User: The target is a ribosomal protein L7Ae/L30e/S12e/Gadd45 domain-containing protein from a Clostridiales bacterium, possibly just one domain of it.

Target sequence: MNDQKVKGMIGLAVRARQAAAGSDACRILIRSGECGVLLIDSGTADNTRKKAEEMCERTGTPRRILPEGLIEAATGKSNMILGIRKGSFAEQILKESMNEE

Starting antibody Fv: VH: DVQLQESGPSLVKPSQTLSLTCSVTGDSISNDAWSWIRKFPGNRLEYMGYVGDDGDTNYNPSLKSRISITRDTSKNQYYLDLNSVTTEDTATYYCANFGLDYWGQGTLVTVSA VL: DIVLTQSPATLSVTPGNSVSLSCRASQSIGSNLHWYQQKSHESPRLLIKYASTLASGIPSRFSGSGSGTDFTLSINSVETEDFGMYFCQQAYSMLLTFGGGTKLEIK

Modelled complex:
Amino acid sequence: MNDQKVKGMIGLAVRARQAAAGSDACRILIRSGECGVLLIDSGTADNTRKKAEEMCERTGTPRRILPEGLIEAATGKSNMILGIRKGSFAEQILKESMNEE
Amino acid sequence: DVQLQESGPSLVKPSQTLSLTCSVTGDSISNDAWSWIRKFPGNRLEYMGYVGDDGDTNYNPSLKSRISITRDTSKNQYYLDLNSVTTEDTATYYCANFGLDYWGQGTLVTVSA
Amino acid sequence: DIVLTQSPATLSVTPGNSVSLSCRASQSIGSNLHWYQQKSHESPRLLIKYASTLASGIPSRFSGSGSGTDFTLSINSVETEDFGMYFCQQAYSMLLTFGGGTKLEIK
């Protein structure tokens, strides 16, 4: 994964209003069927992460576990979970955040 | 507050390069991605492309061979270069942030012999 | 490219009457459709985000609806300050596109 590229893409998504930050906003986005990927900070508490993963599995929503602090660096917010709306922002983030070396 | 202002020539001859500057005040251009948009005489808007906070660019494919968007963080400015212009490039040109929340006032550029 | 087709091209209205403006996308874009107003001698201003959410400071006489491919901007009781151009814009794709615009003019 190219951390700088992923950070840049998340930043663009936020600025284009394509991101929902925090557990409640992400749940709403996933429930609406408009979530293209759920991003989870690797430092997220186990209960929170498991609930997020369960929600993704139930709905078929793609998810990515990101390096600690990457979401905060990209958004300027302390949220540990970020949902990205379906579309090319989410598709590009999925592509760039694959665990490929 | 963030303010954007376009500057450059109002008249350009066919086959030349149209060059515009956007001056940004109230924030560092390093903190956002920055766009160029143009409005044709018939009121149609065209998104031209952007330069990112890391310097990467993305251009409208219809302009890709002719367009360049660059920036100078020391001057807090970013630029549009559009090569090989024709009369069809006559438009009002706007700079804006990537989210299209802040727009410049627009500058009319006429391409005419 | 995602093509946005706006109709009508021009809409003449007497102040006090209500109008609706149409935007149709060439593919489903969910609710990822935004509306801008551009008055004479002004820059575009965001009116509606995500098809139906009013932007900050926008009067409640403006409303938006739709999802997928068909979207509507409605203005209840048009005021004289509302005349100008209205554009839809999508951000489903990073190649942002605008509709062709609807001109709202006094009848």
């Amino acid at each position: 994964m190219n951390d700088q590229k992923v950070k840049g893409m998340i930043g663009l998504a936020v600025r284009a209003r394509q991101a929902a930050a925090g557990s409640d906003a992400c749940r709403i986005l996933i429930r609406s069927g408009e979530c293209g990927v759920l991003l989870i900070d690797s430092g997220t508490a186990d209960n929170t992460r498991k609930k997020a993963e369960e929600m993704c599995e139930r709905t078929g929503t793609p998810r990515r576990i990101l390096p600690e602090g990457l979401i905060e660096a990209a958004t300027g917010k302390s949220n540990m979970i970020l949902g990205i709306r379906k579309g090319s922002f989410a598709e590009q983030i999925l592509k760039e955040s694959m665990n490929e070396e | 507050d963030v303010q954007l202002q376009e500057s450059g020539p109002s008249l350009v001859k066919p086959s030349q390069t149209l060059s515009l500057t956007c001056s940004v005040t109230g924030d560092s251009i390093s903190n956002d991605a920055w766009s160029w948009i143009r409005k044709f005489p018939g009121n149609r808007l065209e998104y031209m492309g952007y330069v990112g906070d890391d310097g990467d660019t993305n251009y409208n494919p219809s302009l890709k061979s002719r367009i360049s968007i660059t920036r100078d963080t020391s001057k807090n400015q970013y630029y549009l270069d559009l090569n090989s212009v024709t009369t069809e490039d006559t438009a009002t040109y706007y700079c804006a942030n990537f989210g299209l929340d802040y727009w410049g006032q627009g500058t009319l550029v006429t391409v005419s012999a | 490219d995602i093509v946005l087709t706006q109709s009508p091209a021009t809409l003449s209205v007497t102040p006090g009457n209500s109008v609706s403006l149409s935007c149709r996308a060439s593919q489903s874009i969910g609710s990822n459709l935004h509306w801008y107003q551009q008055k004479s001698h002004e820059s575009p201003r965001l009116l509606i985000k995500y098809a139906s959410t009013l932007a900050s400071g926008i009067p409640s006489r403006f409303s938006g609806s739709g999802s997928g491919t068909d979207f509507t901007l409605s203005i209840n009781s048009v005021e004289t300050e509302d005349f100008g151009m209205y554009f839809c814009q999508q951000a489903y794709s990073m190649l942002l596109t605008f509709g062709g615009g609807t001109k709202l003019e006094i009848k």

Where is the site?

Expert: It spans a helix bearing L12, R15 and A16, loop residues R17, Q18 and E34, and a stretch running from strand residue R85 through K86 and G87 into a helix with S88, F89 and Q92. Binder residues carry HC or LC, for heavy or light chain, and the rest are the target's. Numbering is sequential along each chain. The structures here are computed, so every effect on binding is a prediction rather than a measurement.

User: What do HC F98I, G99A and D101E do in CDR-H3? HC F98 lies against L12, R15, A16 and F89, while R17 hydrogen-bonds to the HC G99 backbone and pairs with HC D101.

Expert: This design ranks higher and becomes the current lead. HC I98 covers R15 and A16, HC A99 meets A16, and HC E101 rests along R17, keeping the salt bridge. HC D32 loses its bridge to R15 as HC D53 moves closer. Glutamate's longer reach may help, but the three mutations share the credit.

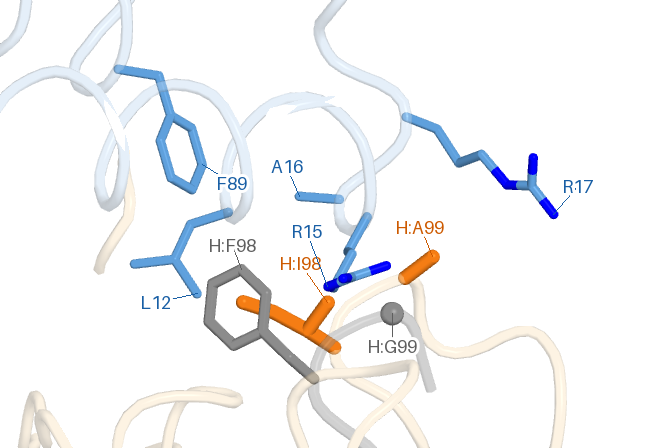
HC F98I and G99A beside L12, R15, A16, R17 and F89, with old side chains gray, new ones orange and target residues blue. Each close-up shows one of several predicted models, with close polar atoms joined by dashes; the text counts only contacts that most of the models share.

User: How about HC N31Y with LC N32T? HC N31 hydrogen-bonds to R15 through its backbone, and LC N32 bonds to Q18.

Expert: The pair scores below the current lead and is dropped. The R15 bond survives, but LC T32 only grazes Q18, perhaps being too short. A new bond from the LC A91 backbone to Q18 apparently does not compensate.

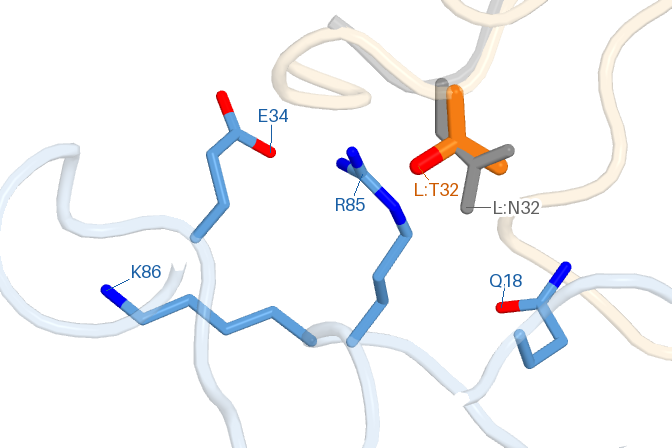
LC N32T near Q18, E34, R85 and K86.

User: Take HC N31M and A33I with LC Y92N. HC N31 has that R15 bond, HC A33 skims L12 and R15, and LC Y92 covers K86 and G87 while bonding backbone to backbone with S88.

Expert: The modelled interaction gets much weaker. HC I33 presses against L12 and R15, but HC D53 loses its salt bridge to R15. LC N92 still bonds to S88 yet uncovers K86 and G87. Crowding near R15 and the missing ring could both contribute.

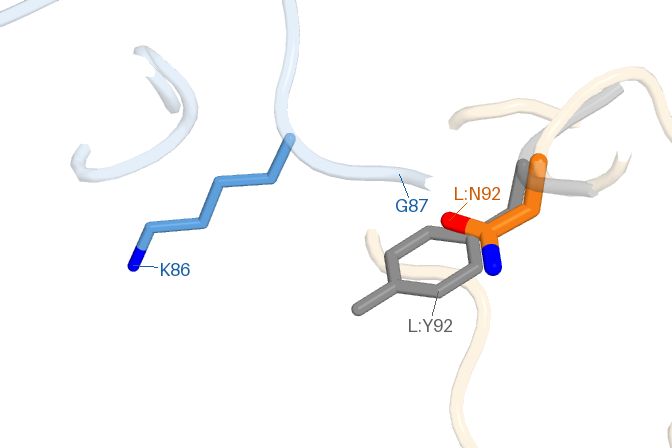
LC Y92N beside K86 and G87.

User: And LC G30Y with S93N? The old residues only brush E34 and S88, respectively.

Expert: This design is predicted to bind more tightly and takes over as the current lead. LC Y30 lies across E34 and K86, while LC N93 stays peripheral. The added surface plausibly outweighs two losses: the LC S31 bond to R85 and the LC Y50 packing against R17.

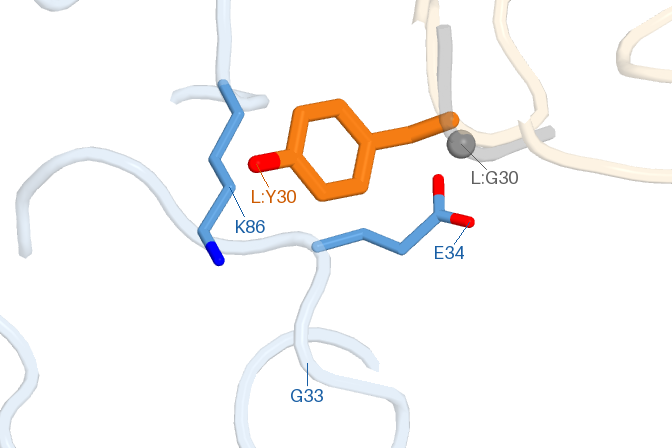
LC G30Y alongside G33, E34 and K86.

User: What about HC Y50W and G52S with LC A91N and N93S? HC Y50 contacts L12, HC G52 has no stable partner, LC A91 grazes Q18, and LC N93 grazes S88.

Expert: Together they are predicted to be helpful, and all are carried into the current lead. LC N91 hydrogen-bonds to the A16 backbone and, through its own backbone, to Q18. HC W50 stays against L12, both serines make only glancing contact, and LC Y50 regains R17. HC A99 and E101 lose some packing. The new hydrogen bonds are a likely reason, though no mutation is isolated.

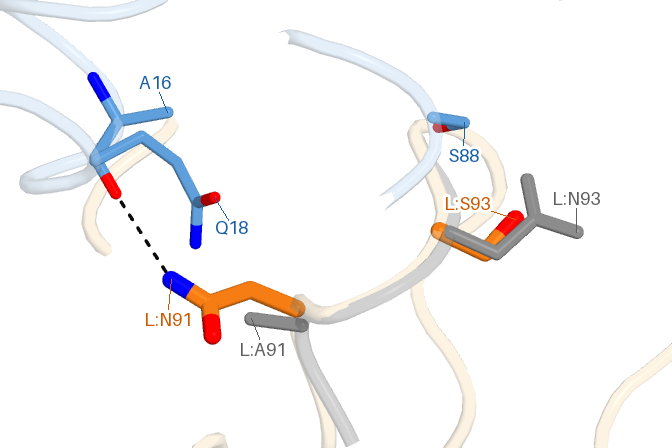
LC A91N and N93S with A16, Q18 and S88.

User: Suppose we make HC I98T and LC Y50P. HC I98 now sits against L12, R15 and A16. LC Y50 lies along R17 and R85 and bonds to the R17 backbone.

Expert: That ranks far lower, so the current lead stands. HC T98 hardly reaches R15 and A16, and LC P50 has no lasting contact. The design probably suffers from losing both a hydrophobic filler and a ring that shelters two arginines.

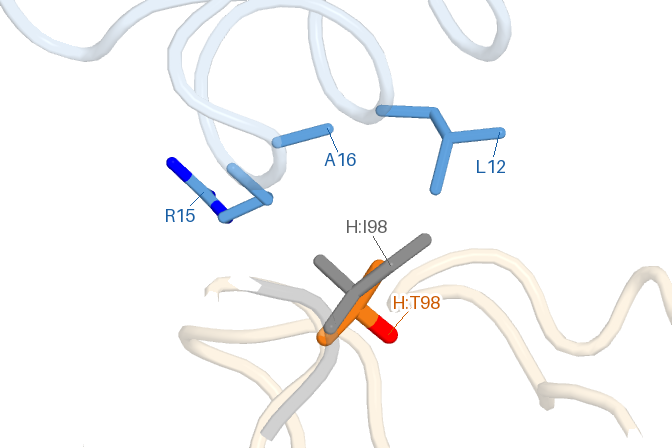
HC I98T facing L12, R15 and A16.

User: How do HC D53G and LC S31Y fare? HC D53 forms a salt bridge with R15, and LC S31 hydrogen-bonds to E34.

Expert: They are predicted to be harmful together. HC G53 lets go of R15, and LC Y31 leans on E34 without the hydrogen bond, while LC Y30 loses touch with it. The new ring seems merely to replace its neighbour's contact, at the cost of a polar one.

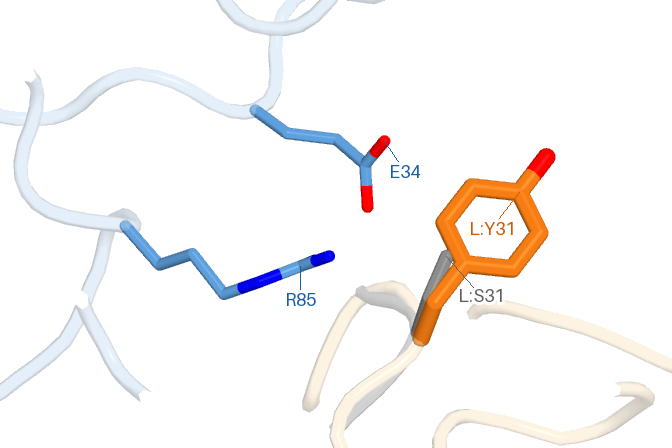
LC S31Y next to E34 and R85.

User: Consider HC I98S and E101K. The isoleucine covers L12, R15 and A16, and the glutamate pairs with R17.

Expert: Predicted binding is much weaker. HC S98 bonds to the R15 backbone but gives up the packing, and HC K101 scarcely meets R17. Lysine is probably repelled by the arginine that attracts glutamate.

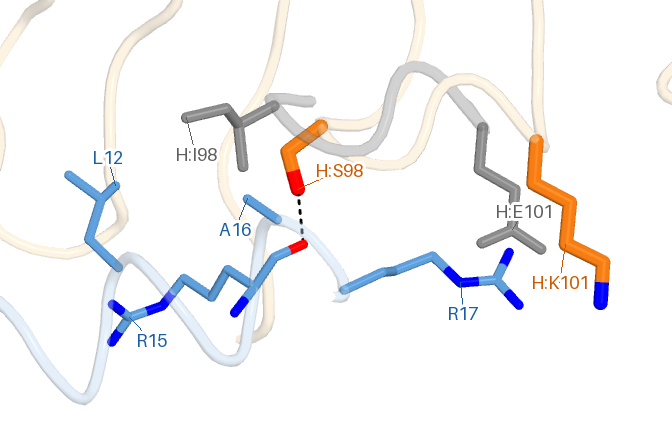
HC I98S and E101K near L12, R15, A16 and R17.

User: What if those same residues, with those same contacts, revert through HC I98F and E101D?

Expert: The design scores below the current lead. HC F98 adds F89 to its contacts and HC D101 keeps the R17 salt bridge, so the contacts do not explain the drop. The isoleucine and glutamate are favored as a pair, with their separate shares unknown.

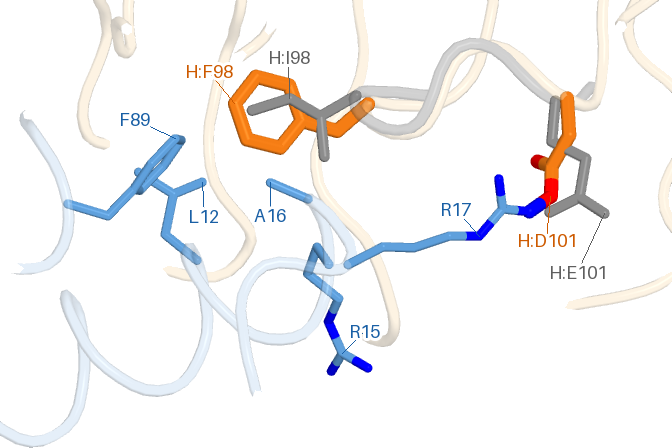
HC I98F and E101D among L12, R15, A16, R17 and F89.

User: What happens with HC I98P and LC Y92F? HC I98 covers L12, R15 and A16, and LC Y92 covers K86 and G87 and bonds to S88.

Expert: The modelled interaction weakens sharply. LC F92 preserves the tyrosine's contacts, whereas HC P98 keeps only R15. That points toward proline, which may also distort the loop, although the missing hydroxyl could matter too.

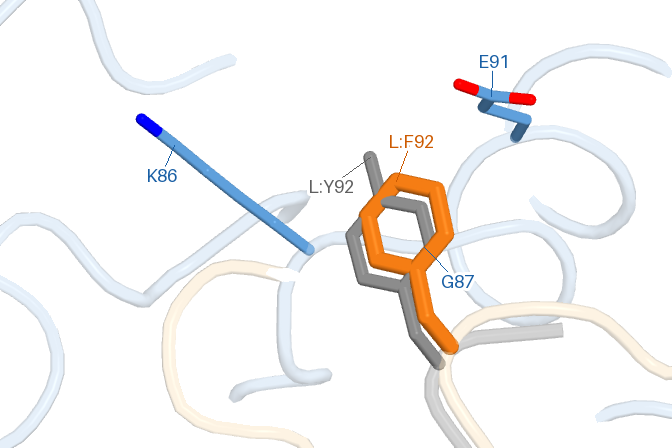
LC Y92F beside K86, G87 and E91.

User: Now take HC I98F with LC S31T and N91A. HC I98 contacts L12, R15 and A16, LC S31 bonds to E34, and LC N91 bonds to A16 and Q18.

Expert: This ranks far below the current lead. HC F98 reaches F89 and LC T31 bonds to both E34 and R85, but LC A91 loses the A16 bond and LC Y30 slips off E34. Those losses may count for more than the added contacts.

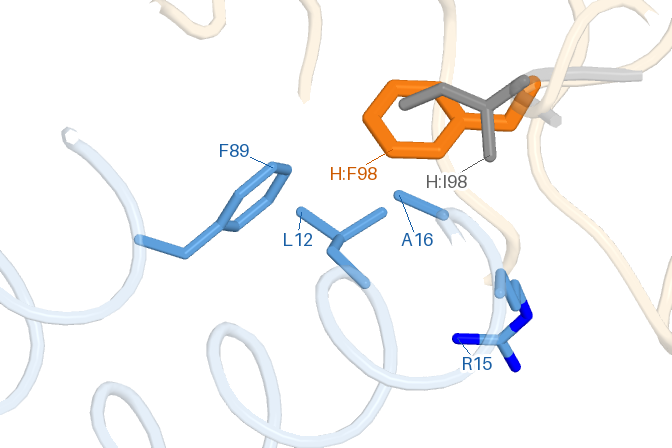
HC I98F against L12, R15, A16 and F89.

User: And LC Y30E, S31E and N91S? LC Y30 spans E34 and K86, LC S31 bonds to E34, and LC N91 bonds to A16 and Q18.

Expert: This design is predicted to bind far more weakly. LC E30 retains only K86, LC E31 puts negative charge beside E34, and LC S91 bonds to Q18 but not A16. Repulsion from E34 likely compounds the lost bond.

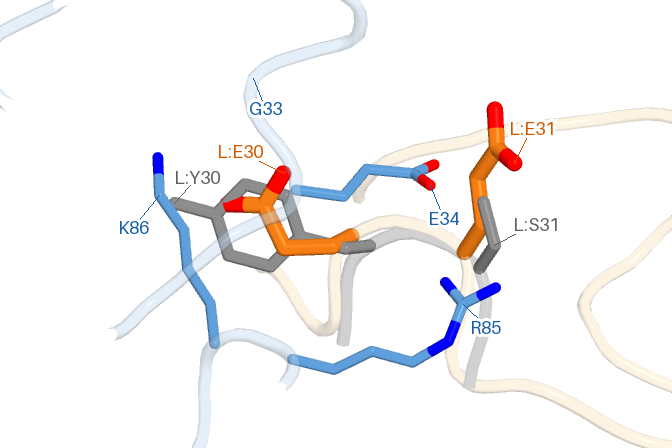
LC Y30E and S31E near G33, E34, R85 and K86.

User: What of HC I98F and A99E with LC Y50D and Y92L? HC I98 meets L12, R15 and A16, HC A99 now touches R17, LC Y50 lines R17 and R85, and LC Y92 contacts K86, G87 and S88.

Expert: It scores far lower, and the modelled placement is too uncertain to read contacts from. Removing both tyrosines may cost more than new acids near the arginines can repay, but that is speculation.

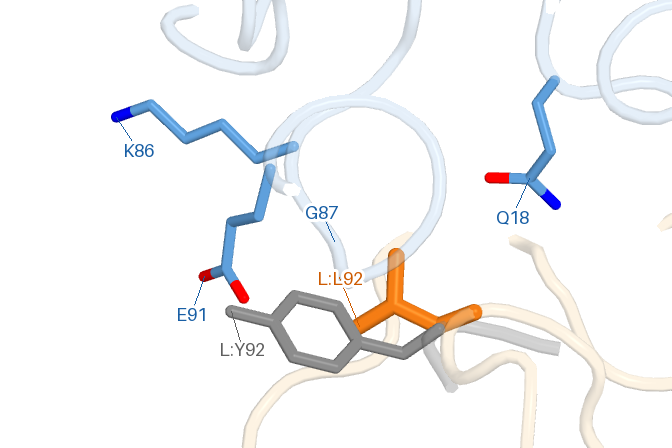
LC Y92L with Q18, K86, G87 and E91.

User: How about HC S52F with LC Y30I, S31A and S93D? HC S52 skims L12, LC Y30 spans E34 and K86, LC S31 bonds to E34, and LC S93 brushes S88 and F89.

Expert: The set is predicted to be harmless, ranking about level, so the current lead stays. HC F52 settles against G8, G11, L12 and R15, LC I30 keeps the tyrosine's partners, and LC D93 bonds to S88. LC A31 loses the E34 bond, so gains and losses may cancel.

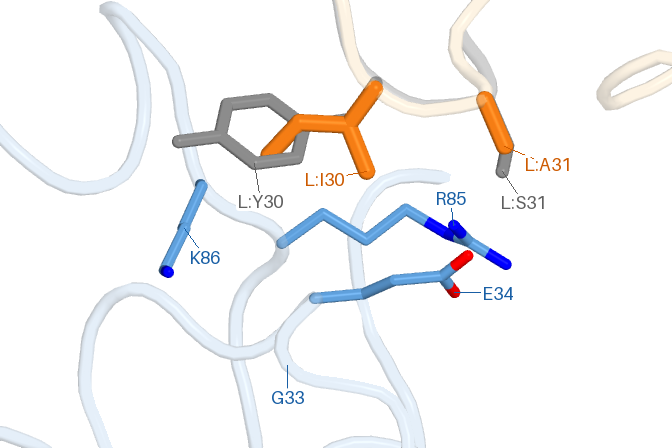
LC Y30I and S31A around G33, E34, R85 and K86.

User: And HC D53G and E101Y with LC S31N? The two acids pair with R15 and R17, respectively, and the serine bonds to E34.

Expert: The combination is predicted to be very harmful. LC N31 bonds to E34 and R85, but neither HC G53 nor HC Y101 holds a contact. Losing both salt bridges probably dominates.

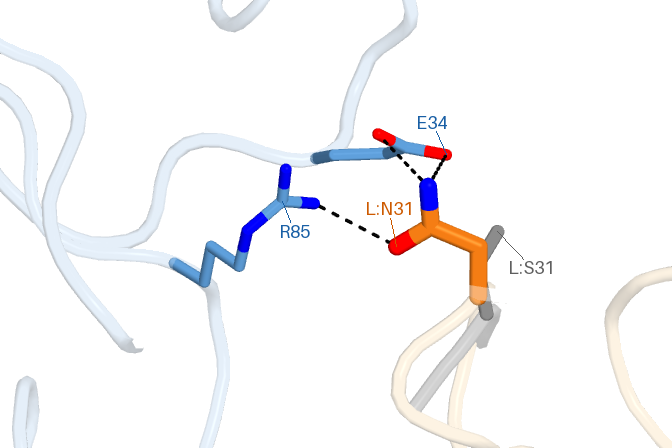
LC S31N beside E34 and R85.

User: Which design is best overall?

Expert: The current lead, which ranks far above the start. It carries HC Y50W, G52S, F98I, G99A and D101E with LC G30Y and A91N, and its interface is confidently predicted.

Final sequence: VH: DVQLQESGPSLVKPSQTLSLTCSVTGDSISNDAWSWIRKFPGNRLEYMGWVSDDGDTNYNPSLKSRISITRDTSKNQYYLDLNSVTTEDTATYYCANIALEYWGQGTLVTVSA VL: DIVLTQSPATLSVTPGNSVSLSCRASQSIYSNLHWYQQKSHESPRLLIKYASTLASGIPSRFSGSGSGTDFTLSINSVETEDFGMYFCQQNYSMLLTFGGGTKLEIK

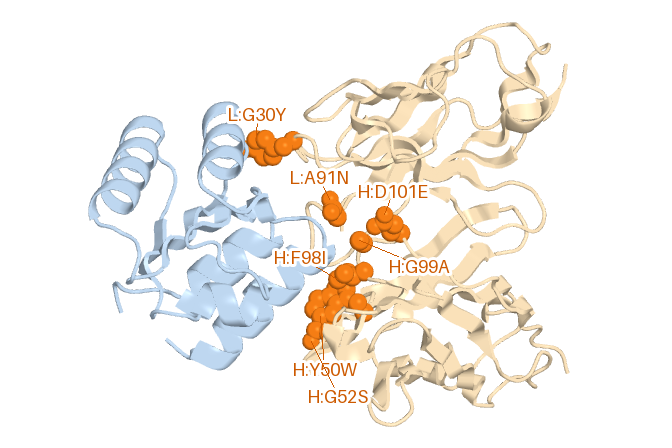
The whole final complex, with the target pale blue, the binder pale orange and side chains that differ from the start as orange spheres.

User: So what does this target want from a binder?

Expert: The predictions favor hydrophobic cover for the helix around L12, from HC W50 and I98, and acids for the arginines: HC D53 for R15 and HC E101 for R17. They favor rings at LC Y50, along R17 and R85, and LC Y92, over K86 and G87. LC position 30 suits a bulky uncharged residue across E34 and K86. Neutral hydrogen-bonding side chains suit LC S31 at E34, LC N32 at Q18 and LC N91 at the A16 backbone. LC M94, never varied, covers S88, F89 and Q92.

Because mutations come in groups, these preferences are inferences. The predictions argue against small polar residues or proline at HC position 98, positive charge facing R17, acids beside E34, and giving up the salt bridges or the rings at LC positions 50 and 92, even when new contacts appear elsewhere.